# Fitting a nanobody to the strands of an NTF2 family protein

A tyrosine sits on a strand of this target, just before a short run of serines, offering a binder both a flat ring to lean on and a hydroxyl for hydrogen bonding. The target is a nuclear transport factor 2 (NTF2) family protein from Micrococcales, and the binder is a 125-residue nanobody. All structures and outcomes here are computed, with no measured affinities behind them.

Target sequence: MLDSDLIARVAALEAKEEVRATIAHYNTIADEMKALDHLMDMFTDDAVVYSSSGKLAGRVAIEKFFRRAFDGGTEFNQHYVTNQVVDILPNGFARHRAYFVALQGSQGESKIILGQYDDRLVRTNQGWKFSSKVHAILGVTTPEAGWAHGFAETSPE

Starting nanobody: QVQLVETGGGLVQTGGSLRLSCKASGRTSRIAWMGWFRQAPGKERDFVAKILWRFGNTTYADSVKGRFTISRDNASNMVYLLMNNLKPEDTAVYYCAAMRIFFDDDDLDDDRIYWGQGTQVTVSS

Folding the sequences together gives this model.
Amino acid sequence: MLDSDLIARVAALEAKEEVRATIAHYNTIADEMKALDHLMDMFTDDAVVYSSSGKLAGRVAIEKFFRRAFDGGTEFNQHYVTNQVVDILPNGFARHRAYFVALQGSQGESKIILGQYDDRLVRTNQGWKFSSKVHAILGVTTPEAGWAHGFAETSPE
Amino acid sequence: QVQLVETGGGLVQTGGSLRLSCKASGRTSRIAWMGWFRQAPGKERDFVAKILWRFGNTTYADSVKGRFTISRDNASNMVYLLMNNLKPEDTAVYYCAAMRIFFDDDDLDDDRIYWGQGTQVTVSS
């Protein structure tokens, strides 16, 4: 016999899995760099994206940002998301935090992008949508240059 | 959390140079990037330049590329903007900005970008 506490706990777990699936779907669409309309459907009308270009508020600014990214000449793009933490919040909200590593290739050059997500989502009739997305790129490197540089403590030995 | 203080603004003639400085204090290990934005009278705040904190990757607005140089000093948590060949259209309030990486509890409704108070740059003809 299931009680109301167990039902609520299962619903919370299912919500967390739905949020993780939403992030995976977002990255799949973004990595293909083709279906901008589908990507934009993943955002609320008043959504905000925080990027290296600053705060992008609303659908017009967000669409322009992704169109520039899609048109930027990248030939290979894959984001790998790890260390995911999902918090289910009151009133149909959720928070998703994660690391990501992106592998990009263009014109024979390979790039490694180190970044983090810190996103807020809202549940809608069409699933979870981003109300806020933090696209925090910490740095860009290459396999040749690696990631052991750029620290203050890397002064001459 | 992160406090930003700009210095180095002022009045300069067309073709001149100016160097802005910004010191970050507080939880500086949580910075993803620092940069400069500017706001001319009656206009929105526009991106000028940024530097990613981990590896020092730089990006510039097209209007300043080749004339402005952003750099950093990780040990002192300073970022600099060297502005060469200044033009009257560069006249604006220049703001230092930083974006924070965060995994702790925080107010998700607040901006993730911290701003300094701004410093006036005026380029006379």
């Amino acid at each position: 016999m299931l009680d109301s506490d167990l039902i609520a706990r299962v619903a919370a777990l299912e919500a967390k899995e739905e949020v993780r699936a939403t992030i995976a779907h977002y990255n799949t669409i973004a990595d293909e760099m083709k279906a901008l309309d589908h990507l934009m459907d993943m955002f609320t009308d008043d959504a905000v994206v925080y990027s290296s270009s600053g705060k992008l508020a609303g659908r017009v600014a967000i669409e322009k940002f992704f169109r520039r990214a899609f048109d930027g000449g990248t030939e290979f793009n894959q984001h790998y998301v790890t260390n995911q933490v999902v918090d289910i919040l009151p009133n149909g909200f959720a928070r998703h935090r994660a690391y990501f590593v992106a592998l990009q290739g263009s014109q024979g050059e390979s790039k490694i992008i180190l970044g983090q997500y810190d996103d807020r989502l809202v549940r809608t009739n069409q699933g979870w949508k981003f109300s806020s997305k933090v696209h925090a790129i910490l740095g860009v490197t290459t396999p040749e240059a690696g990631w052991a540089h750029g620290f203050a403590e890397t002064s001459p030995e | 959390q992160v406090q930003l203080v700009e210095t180095g603004g002022g009045l300069v003639q067309t073709g001149g140079s100016l160097r802005l400085s910004c010191k970050a204090s507080g939880r500086t290990s949580r910075i993803a990037w620092m940069g400069w934005f500017r706001q001319a009278p009656g206009k929105e705040r526009d991106f000028v330049a940024k530097i990613l904190w981990r590896f020092g990757n730089t990006t510039y607005a097209d209007s300043v590329k080749g004339r402005f140089t952003i750099s950093r000093d990780n040990a002192s948590n300073m970022v600099y903007l060297l502005m060469n060949n200044l033009k009257p259209e560069d006249t604006a309030v220049y703001y230092c900005a930083a974006m924070r990486i965060f995994f702790d509890d925080d107010d998700l409704d607040d901006d993730r970008i911290y701003w300094g108070q701004g410093t006036q740059v005026t380029v006379s003809s």

Residues are numbered sequentially along each chain, not by an antibody scheme. Each round modifies the best design so far and is compared with it.

## CDR3 and the charged strands

The first round, A32S+N57D+R112Y, is a large predicted loss. In the starting binder, Ala32 grazes the target near Leu138, Asn57 hydrogen-bonds to the backbone of target Val140, and Arg112 lies against target Tyr50 and Val134 while forming a salt bridge with Asp118. The variant cannot be placed on the target with confidence, so no replacement can be singled out. The starting design stays.

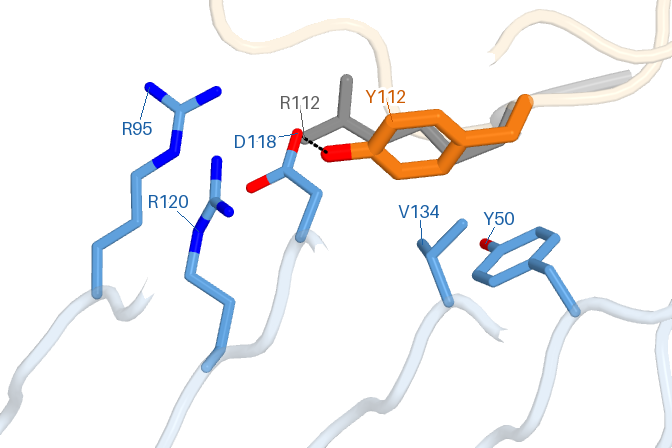
R112Y beside target Tyr50, Arg95, Asp118 and Val134, with the old side chain gray, the new one orange and target residues blue. Dashes in these pictures mark polar contacts in a single prediction; the text counts only contacts that most of the models share.

F103V, in round two, is computed to be favorable. The binder's Phe103 rests on target Arg97, Ala98, Tyr99 and Gln116, with a backbone hydrogen bond to Arg97. With valine, the pose shifts: that bond moves to target Arg95, and the binder's Phe102 takes over against Arg97 and Gln116. The smaller side chain may let CDR3 settle more comfortably, although CDR2 gives up hydrogen bonds to target Ser52 and Leu138. Val103 is carried forward.

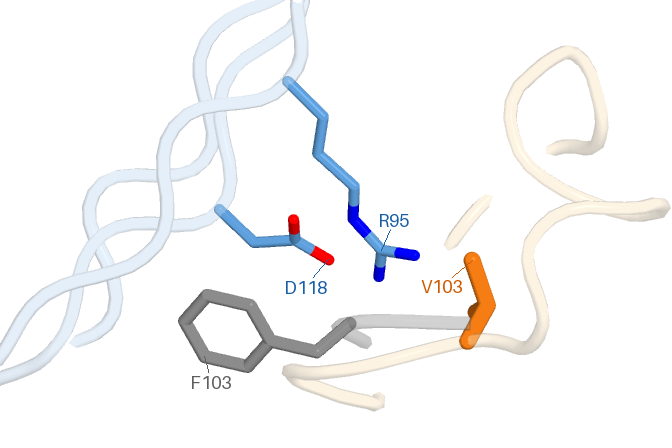
F103V near target Arg95 and Asp118, with the old binder laid onto the new pose.

Round three tries L108A and returns a predicted loss. The binder's Leu108 leans on target Arg95, whereas alanine hardly reaches it or Arg120. Arginine has a hydrocarbon stem beneath its charged tip, and a methyl group is probably too short to cover it. Leucine stays.

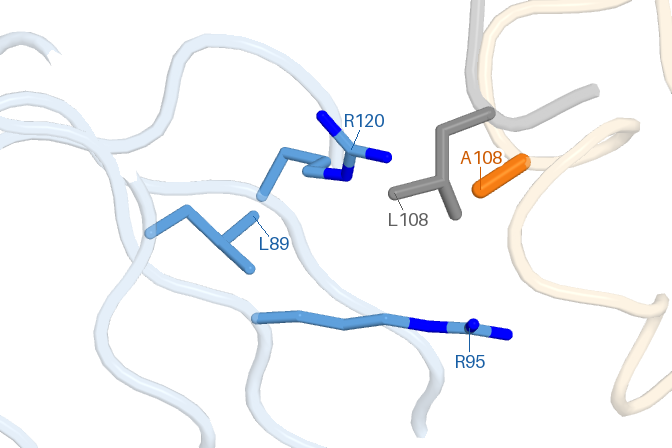
L108A near target Leu89, Arg95 and Arg120.

## The serine loop

A predicted gain comes with K50N in round four. At this CDR2 position, lysine only rests against target Ser52, while asparagine hydrogen-bonds to its backbone. A short, neutral amide plausibly suits this uncharged loop better than a long, charged side chain. The binder's Leu52 also picks up target Ile137, and Asn50 joins Val103 in the best design so far.

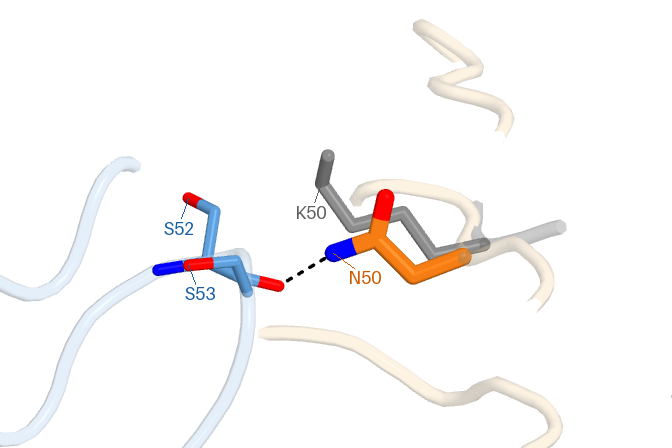
K50N beside target Ser52 and Ser53.

## Across the central sheet

Round five, I101E+F102S+R112S, makes no appreciable predicted difference. In the binder, Glu101 gives up isoleucine's contact with target Ala136 but hydrogen-bonds to Gln116. Ser102 loses the ring's contact with target Arg97 and bonds to Gln116 through its backbone. Ser112 keeps target Tyr50 but drops Val134 and the Asp118 salt bridge, and it also removes a positive charge from beside Arg95. New hydrogen bonds may offset the lost packing. The set is not kept.

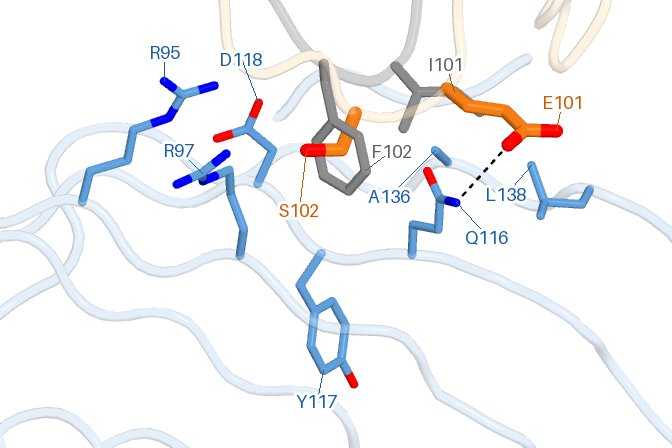
F102S and I101E among target Arg97, Gln116, Asp118, Ala136 and Leu138.

N57W+M99V+D111E, round six, is computed to be strongly unfavorable. The binder's Trp57 retains asparagine's bond to target Val140 and adds Gly139 and Pro156, while Glu111 retains aspartate's links to target Tyr50 and Lys55. Val99, however, loses methionine's hold on target Tyr50 and Ala136 and only brushes Val134. Its short reach is a plausible culprit, but the bulky tryptophan could also unsettle CDR2. All three are discarded.

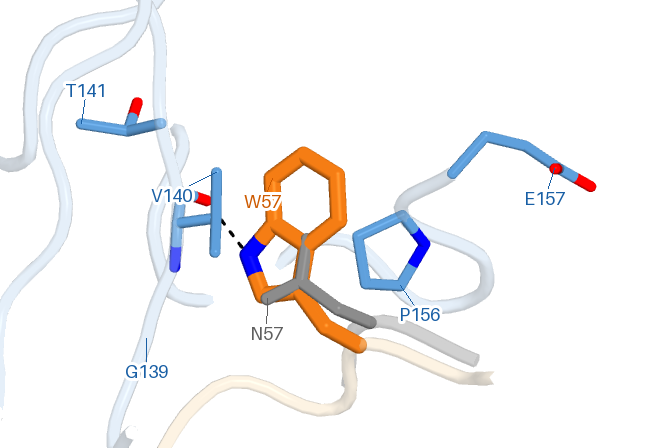
N57W near target Gly139, Val140, Thr141 and Pro156.

The prediction stays level for A32V+F102P+D109S in round seven. The binder's Val32 reaches target Ala136 and Leu138, which alanine scarcely does. Pro102 largely leaves the surface that phenylalanine covers, and Ser109 forfeits aspartate's salt bridge to target Arg120. Extra packing in CDR1 may balance the losses in CDR3, and the best design so far is unchanged.

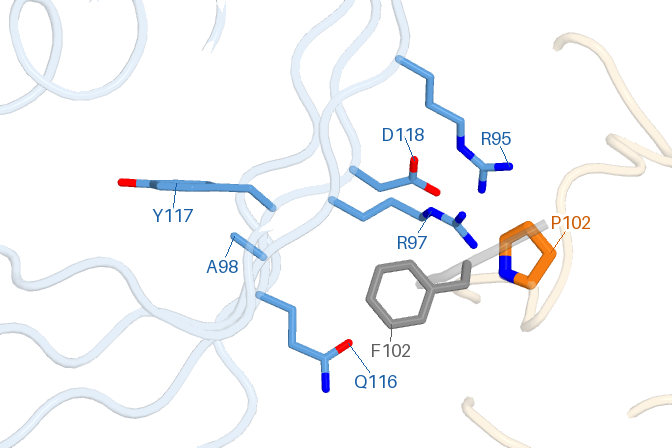
F102P near target Arg95, Arg97, Gln116 and Asp118.

Round eight, I101P alone, is computed to be neutral. Isoleucine here touches target Gln116, Ala136 and Leu138, and proline keeps all but Leu138. Elsewhere, the binder's Arg54 regains its backbone bond to that leucine. A compact ring seems sufficient at this position, but Ile101 remains.

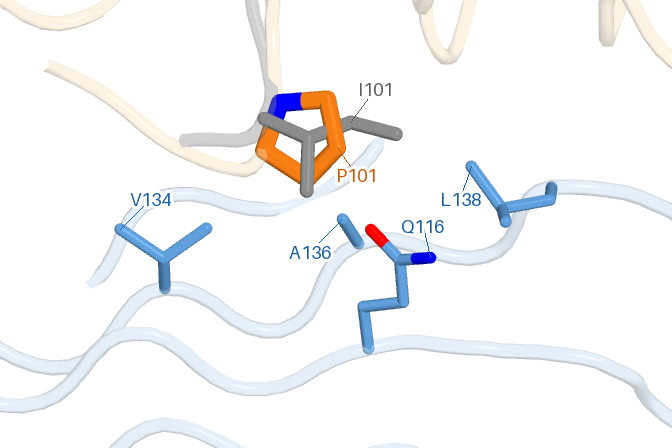
I101P among target Gln116, Val134, Ala136 and Leu138.

## Around the target's tyrosine

M99L brings neither a predicted gain nor a loss in round nine. Like methionine, the binder's Leu99 sits against target Tyr50 and Ala136. Both are nonpolar and reach farther than valine, which may explain why they are interchangeable here. Met99 is retained.

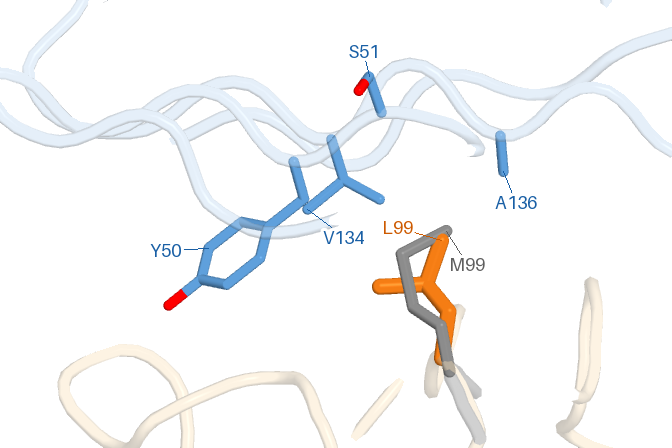
M99L beside target Tyr50, Ser51, Val134 and Ala136.

In round ten, I113D is computed to be unfavorable. The binder's Ile113 spans target Tyr50, Gly54 and Lys55, but aspartate touches only Tyr50 and forms no salt bridge with the lysine. This spot appears to prefer nonpolar cover to a negative charge, so isoleucine stays.

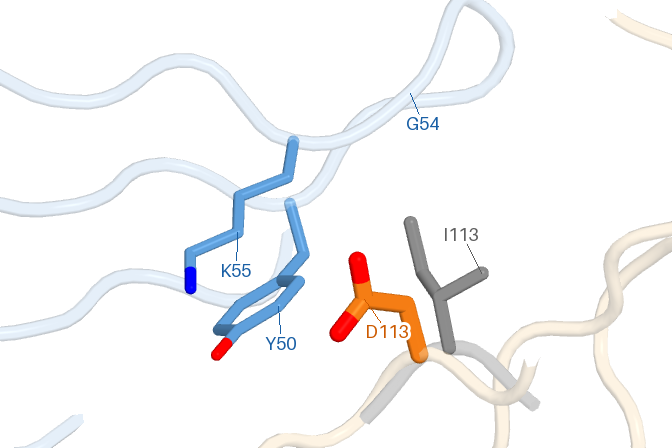
I113D beside target Tyr50, Gly54 and Lys55.

## The CDR3 tip and the CDR2 edge

Round eleven's F102W leaves predicted binding about where it was. Tryptophan keeps phenylalanine's contacts with target Arg97, Gln116 and Asp118, adds Tyr99, and hydrogen-bonds to the backbone of Tyr117. The contacts do not explain why this earns nothing. Phe102 remains.

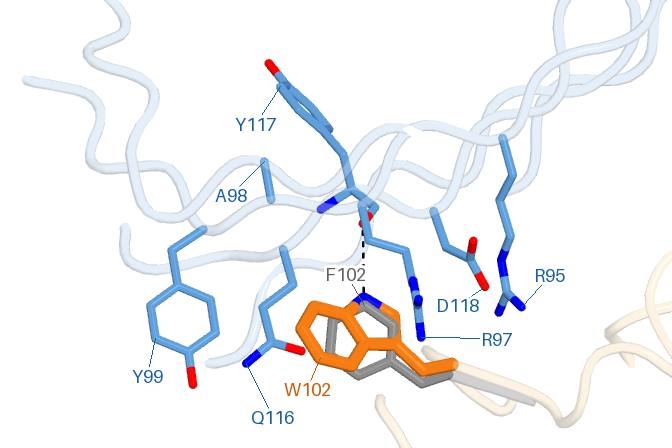
F102W among target Arg97, Tyr99, Gln116, Tyr117 and Asp118.

R54H+F102V+L108I, in round twelve, is also a computed tie. The binder's His54 keeps arginine's contact with target Leu138 but loses Phe151. Val102 only skims the sheet, while Ile108 covers target Arg120 as well as Arg95. Position 102 has now accepted serine, proline, valine and tryptophan, mostly alongside other replacements, which suggests it is forgiving. Nothing is carried forward.

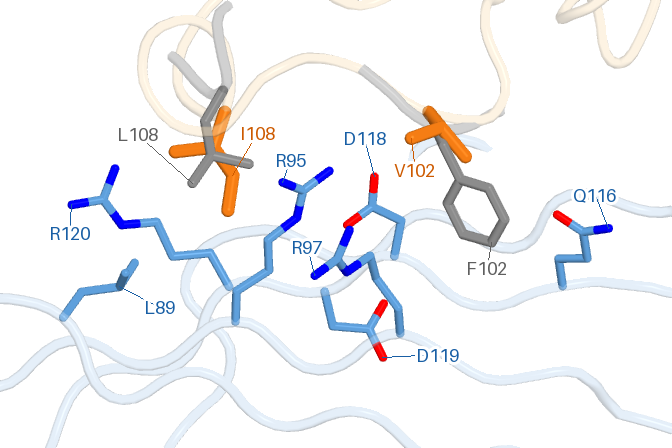
F102V and L108I near target Arg95, Arg97, Gln116, Asp118 and Arg120.

For round thirteen, W33D+L52I+D109S gives a predicted loss. The binder's Trp33 covers target Ser52 and Gly54 and hydrogen-bonds to the Ser51 backbone. Aspartate keeps only Ser52, and the neighboring bond from the binder's Asn50 disappears too. Ile52 matches leucine's contacts along target Ile137 to Gly139, and Ser109 again drops the Arg120 salt bridge, a loss tolerated in round seven. Removing the tryptophan is the likeliest cause, though it is not tested alone. The set is dropped.

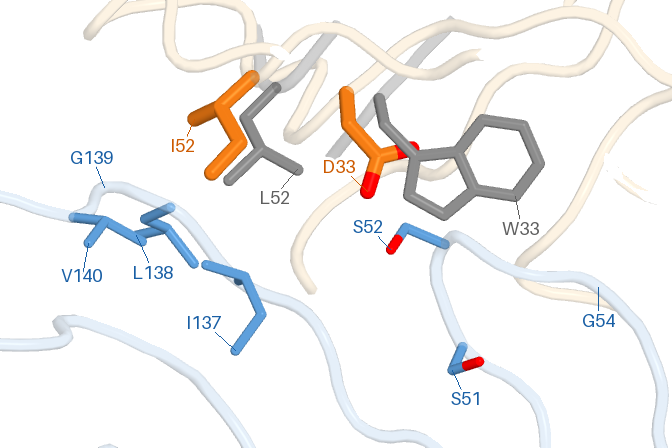
L52I and W33D near target Ser51, Ser52, Gly54 and Ile137 to Gly139.

## The base of CDR3

Round fourteen combines M99L+I101P+D109E for a predicted gain. The binder's Leu99 adds target Val134 to methionine's Tyr50 and Ala136. Pro101 holds target Gln116 and Ala136, leaving Leu138, which the binder's Ala32 now touches. Glu109 loses the salt bridge to target Arg120 and finds no lasting partner, and the binder's Asp111 lets go of target Tyr50 and Lys55. M99L and I101P are each neutral alone and D109E is never isolated, so the credit belongs to the set, perhaps through a snugger nonpolar fit. All three are kept.

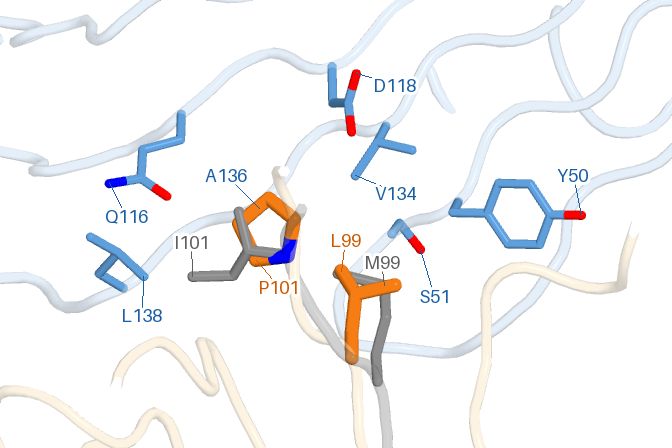
I101P and M99L among target Tyr50, Gln116, Val134, Ala136 and Leu138.

L99W, in round fifteen, is computed to be unfavorable. Tryptophan keeps target Tyr50 and Ala136 and extends to Ser51 and Ser52, but it loses Val134. The pose shifts, taking the binder's Ala32 off target Leu138 and its Phe37 off target Ser53. The large ring probably crowds a space suited to leucine or methionine, and Leu99 stays.

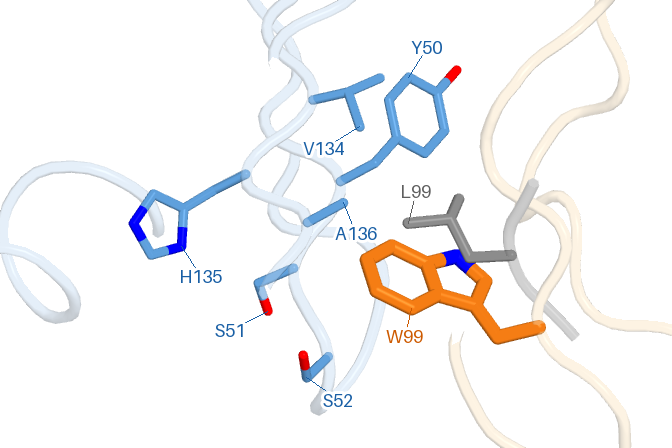
L99W beside target Tyr50, Ser51, Ser52, Val134 and Ala136.

## What this target wants from a binder

The best design overall comes from round fourteen and carries K50N+M99L+I101P+F103V+D109E. It is a large predicted gain over the start, with a confidently modelled interface.

Final nanobody: QVQLVETGGGLVQTGGSLRLSCKASGRTSRIAWMGWFRQAPGKERDFVANILWRFGNTTYADSVKGRFTISRDNASNMVYLLMNNLKPEDTAVYYCAALRPFVDDDDLEDDRIYWGQGTQVTVSS

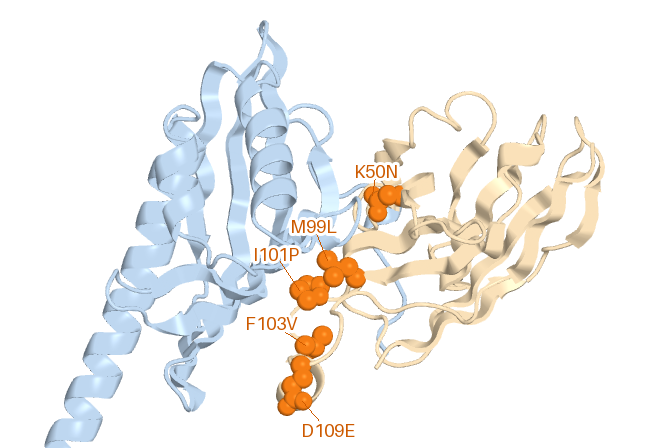
The final complex, with the target pale blue, the binder pale orange and side chains that differ from the start as orange spheres.

Around the target's Tyr50, Val134 and Ala136, the predictions favor medium-sized nonpolar side chains: leucine or methionine at binder position 99, proline or isoleucine at 101, and isoleucine at 113. At the serine loop they favor Asn50 as a hydrogen-bond partner, probably with Trp33 alongside. Near the target's Arg95, they favor valine over phenylalanine at 103, and leucine or perhaps isoleucine at 108.

In the final model, the binder's Leu52, Trp53, Arg54, Phe55 and Asn57 line the target's stretch from Ile137 to Thr141 with packing and backbone hydrogen bonds, and Arg112 bridges to target Asp118. None of these is replaced alone, so their individual worth is unknown. Position 102 appears tolerant, and the salt bridge from 109 dispensable.

The predictions argue against alanine at 108, aspartate at 113 and tryptophan at 99, and less directly against valine at 99 and aspartate at 33. On this surface, they favor side chains sized to their space over those that simply touch more of the target.